# Mutating a minibinder against a DUF177 domain-containing protein

The target is a DUF177 domain-containing protein from Campylobacterales.

Target sequence: MKIEFRKITPNPTPFLLEREGYRCEGSFRKLSQKVVEITFHLSAESRLQCDRCASEYEHVIDEDMTLQVADGRFEGEDLDVIEFFDHVVDFDAIAVSEIETVRSDYHLCPACKENQGE

Starting binder sequence: DKKEKKKIILESLLKSIKRLIEKYLSFFLYFAKGRGDEKSEKKFRNFASLFARELRKIIKKKIDKLFN

Predicted starting complex, target first:
């Protein structure tokens, strides 16, 4: 789902993304001429491989988040503002990016996690 | 004990960075090989912004664990 920055208003607009692999539900609103705030709940499941025992397991992603996106280069001090250079907000790219952050992290299966700190 | 914790955190950080790089390797190779037009440049800049934020989040999480 892509929405042009110029079409976004200061009034919160609800959105729902349902995809094979993830679901995002939340709202977005314009904070300034070039900045949009997005608040949403991300639901996803990802099959991961345990970094200790190599067992495959299902990891549940179930997180609330608030983030900012900018139309072009963001000149402020917040380094975590996502920049889009084609004048649209790509909500699928944001969701996939959050999932990839989780998938890229170091993970232990439930059994190895229980043995952590022995 | 602190040395064992730091080693575990460092190993997990290196693995996380490696996975992130491997995921986006095809985009890096595409940009390095191609002579992108303006549309391709904008796609790469969008990707770079997302990648930079992902990397910062992973690094910050590990740094917080070191000092927590």
């Amino acid at each position: 789902m892509k929405i042009e920055f110029r079409k976004i208003t200061p009034n919160p607009t609800p959105f729902l993304l349902e995809r094979e692999g993830y679901r995002c539900e939340g709202s977005f609103r314009k904070l300034s001429q070039k900045v949009v705030e997005i608040t949403f709940h991300l639901s996803a499941e990802s099959r991961l491989q345990c970094d200790r025992c190599a067992s495959e397991y299902e990891h549940v992603i179930d997180e609330d988040m608030t983030l900012q996106v900018a139309d072009g280069r963001f000149e402020g001090e917040d380094l975590d503002v996502i920049e889009f250079f084609d004048h649209v907000v790509d909500f699928d790219a944001i969701a996939v990016s959050e999932i990839e952050t989780v998938r890229s992290d170091y993970h232990l299966c439930p059994a190895c996690k229980e043995n952590q700190g022995e | 004990d602190k040395k064992e914790k730091k080693k575990i955190i460092l190993e997990s950080l290196l693995k996380s960075i490696k996975r992130l790089i491997e995921k986006y390797l095809s985009f890096f190779l595409y940009f390095a090989k191609g002579r992108g037009d303006e549309k391709s440049e904008k796609k790469f800049r969008n990707f770079a912004s997302l990648f930079a934020r992902e990397l910062r989040k992973i690094i910050k999480k590990k740094i917080d664990k070191l000092f927590n």

All structures and effects on binding described here are a prediction model's presumably reasonable guesses, and none has been measured.

## Variant 1: R53A

Q: The starting binder is the first reference. What does the mutation R53A, in its second helix, do?

A: Predicted binding is weaker, so the reference stays. The binder's R53 lies against target D80 and I82, hydrogen bonds to the backbone of D80 and forms a salt bridge with target E98. With alanine, the model finds no reliable binding arrangement, so no new contacts can be described. A lone methyl group probably leaves too much of this site empty.

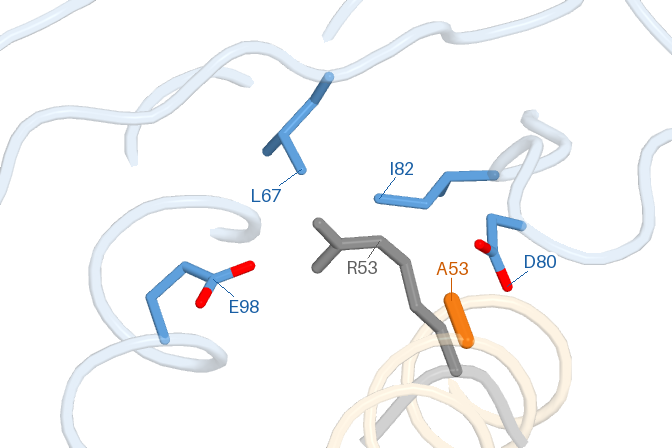
R53A near target L67, D80, I82 and E98, with the old side chain in gray, the new one in orange and target residues in blue. Each close-up shows one of several predicted models, with close polar atoms joined by dashes; the text follows the consensus of the predictions, so the two can differ.

## Variant 2: R53Y/E54Q

Q: How does the binder fare with R53Y/E54Q, at neighboring positions in helix 2?

A: It is expected to be a stronger binder and becomes the reference. Y53 still rests against target D80 and I82, though it gives up arginine's hydrogen bond and salt bridge. Q54 keeps the glutamate's contact and hydrogen bond with target S97 and adds both with T101. Elsewhere, binder L50 reaches target I94, binder I58 meets target T101 and binder K60 pairs with target D80, while binder S16 fits less closely against target D105.

Taken with R53A, this suggests that position 53 needs bulk more than charge. Glutamine also removes a negative charge from an acidic neighborhood, but either mutation could account for the gain.

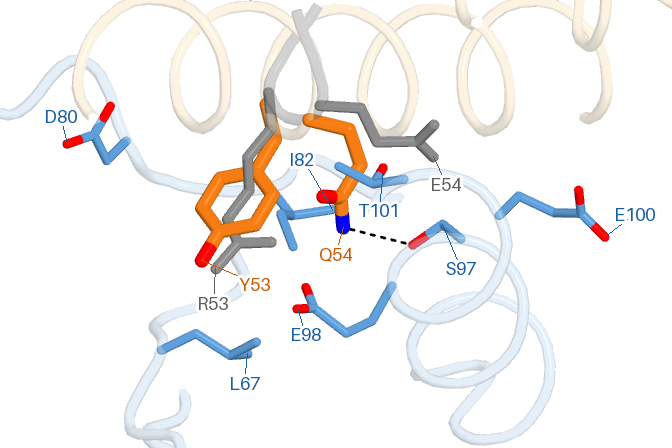
R53Y/E54Q with target L67, D80, I82, S97, E98, E100 and T101.

## Variant 3: A52K

Q: What follows from A52K, also in helix 2?

A: The modelled interaction gets stronger, and K52 is carried forward into the new reference. The alanine has no consistent contact with the target, and the lysine only grazes target L79. So small a contact hardly explains the gain, although added positive charge may suit the nearby acidic residues.

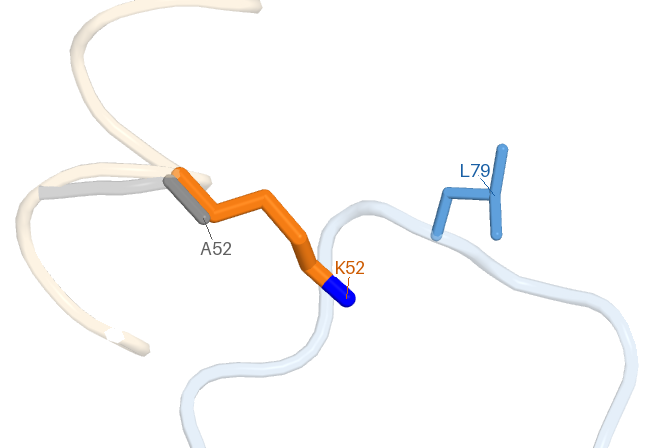
A52K beside target L79.

## Variant 4: S12E

Q: What is the effect of S12E in helix 1?

A: Predicted binding is stronger, making this the reference. Both serine and glutamate lie against target Y106. With E12 present, binder K15 also meets target D51, and binder R19 gains a hydrogen bond to the backbone of target S104. The longer side chain may cover the tyrosine ring better or help settle this part of the helix against the target.

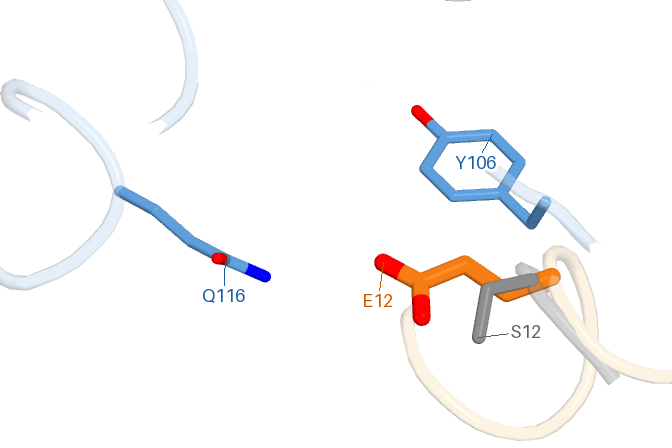
S12E with target Y106 and Q116.

## Variant 5: R19D/L50F

Q: What happens with R19D/L50F, one mutation in each helix?

A: This is expected to be a much weaker binder, and the reference is unchanged. Binder R19 forms a salt bridge with target D51 and hydrogen bonds to the backbone of target S104 and D105. Aspartate loses these bonds and merely touches S104. F50 retains leucine's contacts with target I82, A93, I94 and S97 and adds F84. Binder S16 gains a hydrogen bond to the backbone of target S104 but fits less closely against D105, and binder R56 loses its salt bridge to target D80.

A short acid in place of the partner of D51 is a likely cause, though the phenyl ring could also crowd its site.

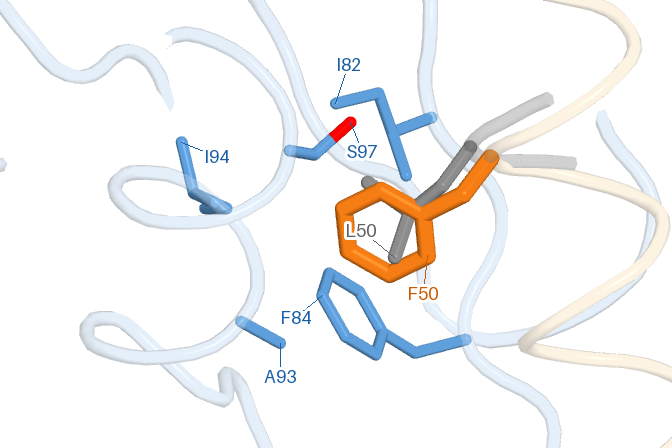
L50F among target I82, F84, A93, I94 and S97.

## Variant 6: Y24F

Q: Does Y24F, in helix 1, make a difference?

A: The modelled interaction gets weaker, so Y24 stays. The tyrosine just brushes target S97, whereas phenylalanine makes no lasting contact. The two differ only by a hydroxyl, which may be useful at this polar edge of the interface, but the contacts offer little explanation.

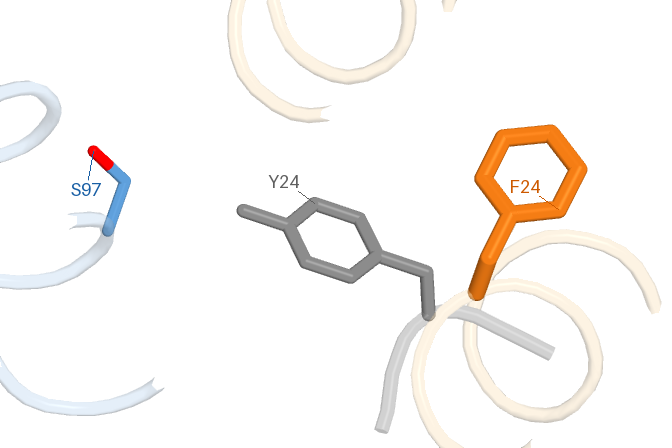
Y24F near target S97.

## Variant 7: E12K/R56K

Q: How does E12K/R56K, placing a lysine in each helix, compare with the reference?

A: Predicted binding is weaker, and neither mutation is kept. K12 touches target Y106 as glutamate does, but binder K15 loses contact with target D51 and Y106, and binder S16 sits less snugly against target D105. K56 preserves the salt bridge to target D80 while losing arginine's contact with L79.

Positive charge at position 12 may unsettle the binder's own K15 one turn away, and lysine at 56 lacks arginine's broad, flat end. Either change could be responsible.

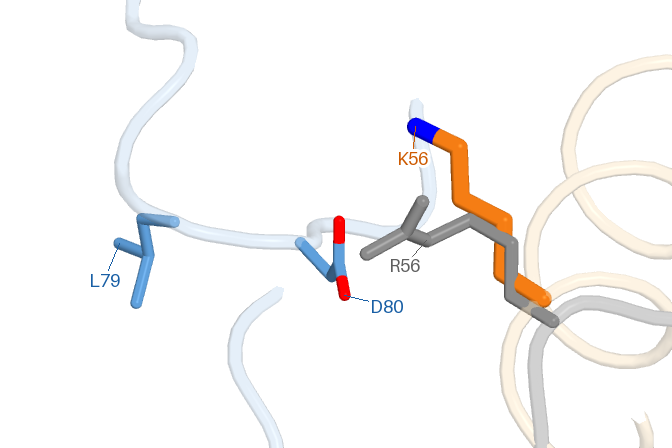
R56K with target L79 and D80.

## Variant 8: K23R/K57W

Q: What comes of combining K23R in helix 1 with K57W in helix 2?

A: The modelled interaction gets far weaker, and the reference stands. R23 maintains lysine's contact and salt bridge with target E100. W57 exchanges a salt bridge to target E98 for a contact with T101. Binder L50 also loses target A93 and I94, and binder K60 no longer pairs with target D80.

Tryptophan is the likelier cause, since it removes a charge pair and its large ring may displace the helix, but it is not tested alone.

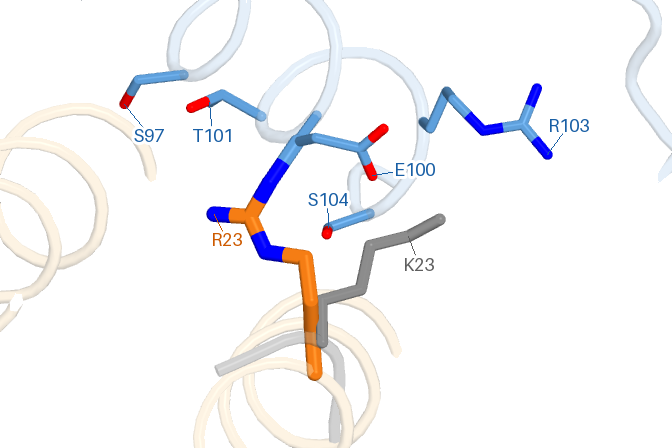
K23R with target S97, E100, T101, R103 and S104.

## Variant 9: R45E/Q54K

Q: What does R45E/Q54K, both in helix 2, do to the binder?

A: Predicted binding is much weaker, so the pair is dropped. E45 still lies against target F85. In the current reference, binder Q54 hydrogen bonds to target S97, E98 and T101; lysine touches S97 and T101 but bonds only to S97. Binder K52 gains a salt bridge to target E83, while binder L50 loses target A93, I94 and S97.

Glutamine's amide can both donate and accept hydrogen bonds, which may fit here better than lysine's amine, a donor only. E45 also brings negative charge toward an acidic stretch of the target, so the cause remains open.

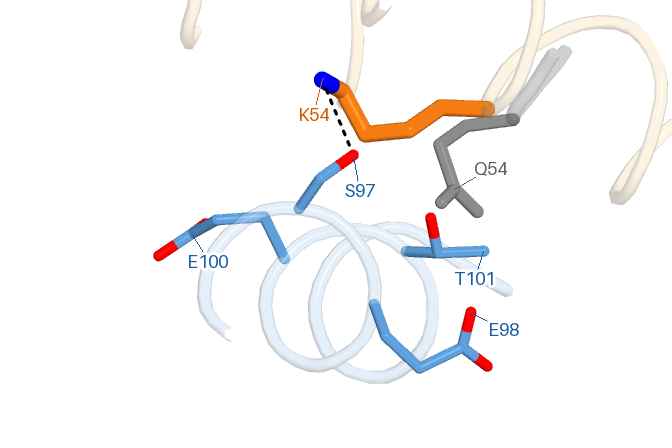
Q54K with target S97, E98, E100 and T101.

## Variant 10: K42L/S49Y

Q: How does helix 2 respond to K42L/S49Y?

A: The variant is expected to be a far weaker binder and is set aside. L42 touches target F85 and D86 just as lysine does, but offers no positive charge to the aspartate. Y49 contacts target E83 and F85 and loses serine's hydrogen bond to the backbone of E83. Binder K52 pairs with target E83, and binder L50 loses target I94.

A small hydroxyl side chain may let the helix approach the target's strand more closely than a ring allows. The lost charge at 42 could matter too.

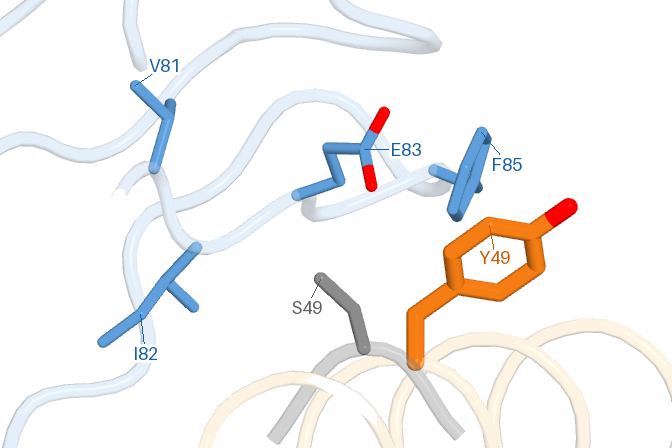
S49Y with target V81, I82, E83 and F85.

## Variant 11: I8R/K62Y

Q: What about I8R, early in helix 1, together with K62Y, late in helix 2?

A: The modelled interaction gets stronger, and this variant takes over as the reference. Binder I8 has no regular target contact, while R8 lightly touches target E118. Binder K62 by now only skims target D105 and Y106, whereas Y62 hydrogen bonds to D105. Binder Y53 also reaches target L67, and binder K23 is no longer close to the like charge of target R103, though binder L50 loses target I94.

The new hydrogen bond is a plausible source of the gain, but the two mutations cannot be separated.

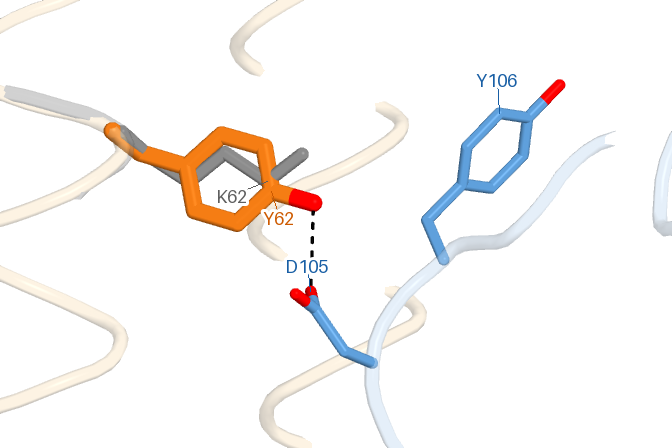
K62Y with target D105 and Y106.

## Variant 12: S26P/I58M

Q: What results from S26P in helix 1 plus I58M in helix 2?

A: Predicted binding is about the same, so the reference is retained. Neither serine nor proline at 26 holds a contact with the target. M58 touches target D105 in place of isoleucine's partner T101, and binder Y62 settles closer against D105. This looks like an even exchange of contacts.

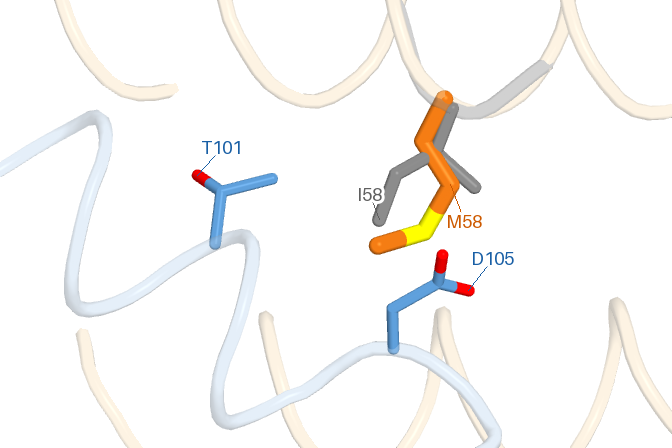
I58M with target T101 and D105.

## Variant 13: D1N/I58M

Q: And if I58M comes with a mutation at the binder's N-terminus, as D1N/I58M?

A: The modelled interaction is essentially unchanged, and neither mutation is adopted. Position 1 has no stable target contact as either residue. M58 again trades target T101 for D105, and binder L50 regains target I94. The two methionine variants together suggest that position 58 accepts either hydrophobic side chain.

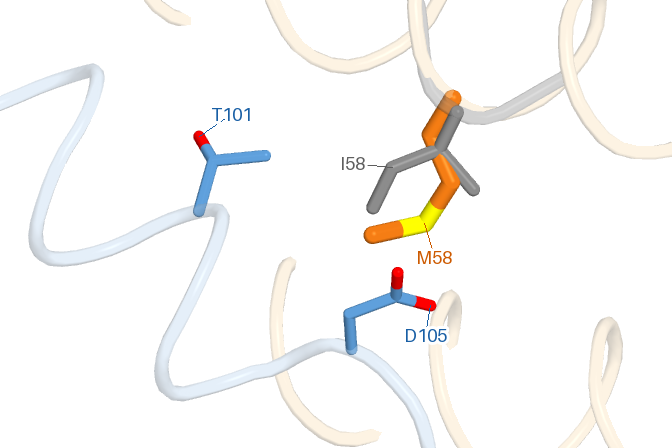
I58M, from D1N/I58M, near target T101 and D105.

## Variant 14: K6E/K43A

Q: What happens when K6E/K43A removes a lysine from each helix?

A: This is expected to be about as strong a binder as the reference, which stays. Neither position engages the target before or after, although binder L50 picks up target I94. Charge appears to matter little at these sites.

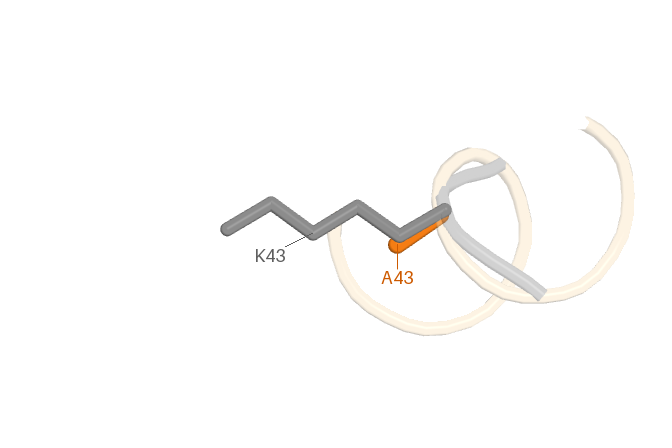
K43A, with no target residue close enough to be drawn.

## Variant 15: K39E

Q: How does the charge reversal K39E, in helix 2, fare?

A: Predicted binding stays about level, and K39 remains. Neither side chain makes a persistent target contact, which probably explains why either charge is tolerated.

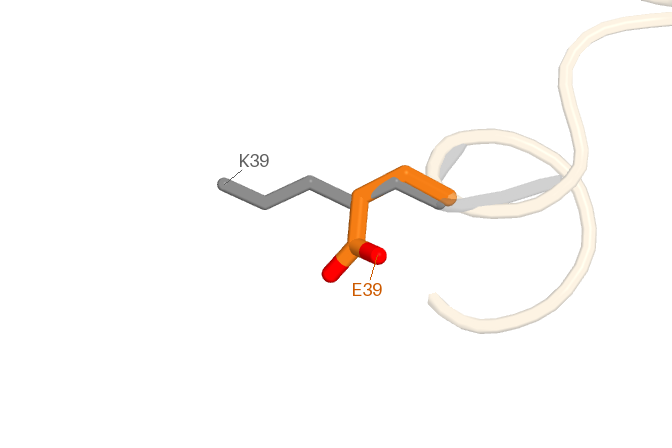
K39E, with no target residue near enough to be shown.

## Variant 16: K15I

Q: What does K15I change in helix 1?

A: The modelled interaction is much the same, so the reference keeps its lysine. Binder K15 lies against target D51 and Y106 and forms a salt bridge with D51. Isoleucine retains only Y106. That salt bridge seems dispensable, perhaps because binder R19 also pairs with D51.

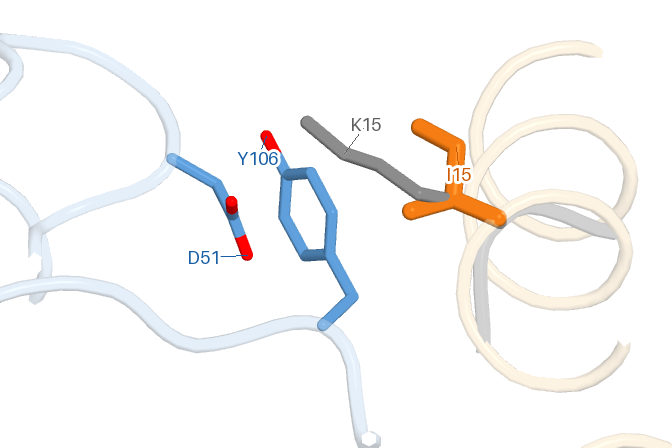
K15I with target D51 and Y106.

## Variant 17: R19V/N46I

Q: What is the outcome of R19V in helix 1 with N46I in helix 2?

A: Predicted binding is weaker, and the reference holds. V19 touches target S104 but loses arginine's salt bridge to D51 and its backbone hydrogen bonds. I46 stays against target F84 but cannot make asparagine's hydrogen bonds to target D86 and the backbone of F85.

Binder K15 takes up bonds to the backbone of target S104 and D105, and binder K23 bonds to the backbone of target E100 while fitting less closely against that residue. Binder K42 loses target D86, and binder L50 loses target A93. The replacement bonds apparently fall short, though the loss cannot be assigned to one mutation.

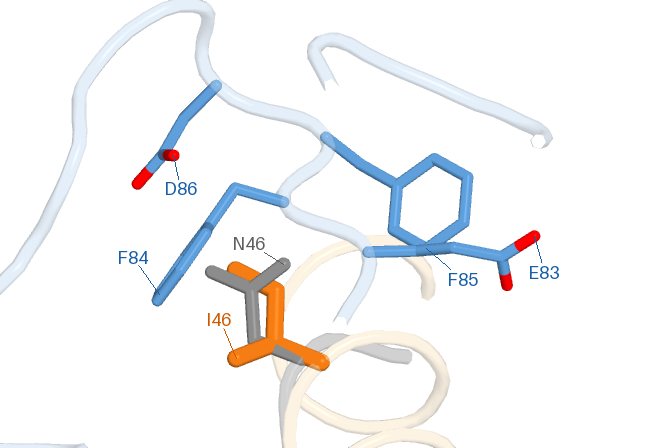
N46I with target E83, F84, F85 and D86.

## The final design

The best design overall is variant 11, which carries I8R/S12E/A52K/R53Y/E54Q/K62Y. It is expected to be a much stronger binder than the starting design, and its interface is modelled with confidence.

Final binder sequence: DKKEKKKRILEELLKSIKRLIEKYLSFFLYFAKGRGDEKSEKKFRNFASLFKYQLRKIIKKYIDKLFN

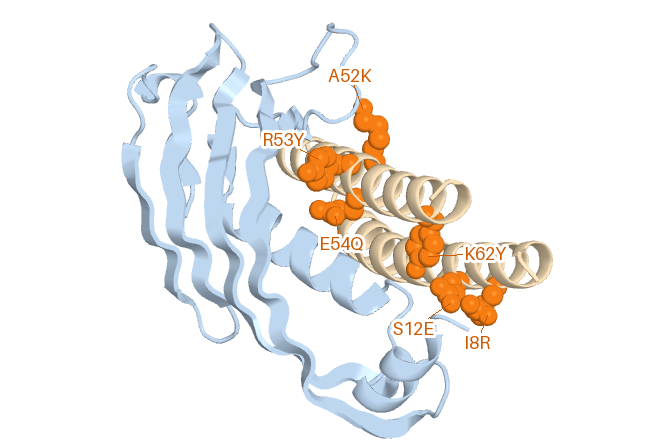
The whole final complex, with the target in pale blue, the binder in pale orange and the side chains that differ from the start as orange spheres.

## What this target wants from a binder

The predictions favor a binder that meets this acidic surface with well-placed positive charges and hydrogen bonds around a small hydrophobic patch. Because many mutations come in pairs, several of these preferences are inferences.

In helix 2, they favor leucine at 50 against target I82, A93 and S97, a large residue such as tyrosine at 53 against target L67, D80 and I82, and glutamine at 54 for target S97 and T101. Compact polar N46 and S49 bond to the target's backbone at F85 and E83, with binder K42 and R45 covering target F85. Binder R56 and K60 pair with target D80, and binder K57 with target E98. Binder K61 and Y62 engage target D105. Lysine is favored at 52 despite its slight contact.

In helix 1, the predictions favor glutamate at 12 beside target Y106, arginine at 19 for target D51 and the S104–D105 backbone, and tyrosine at 24. Binder S16, L20 and K23 complete this face against target D105, S104 and E100, and R8 just reaches target E118.

The clearest things to avoid are alanine at 53 and phenylalanine at 24, each predicted to weaken binding on its own. The paired variants argue against replacing R19, removing the hydrogen bonds at 46 or 54, putting lysine at 12 or 56, taking positive charge from 42 or 45, and introducing large rings at 49, 50 or 57. The substitutions tried at 1, 6, 15, 26, 39, 43 and 58 leave predicted binding about the same, making those positions the likeliest to tolerate change.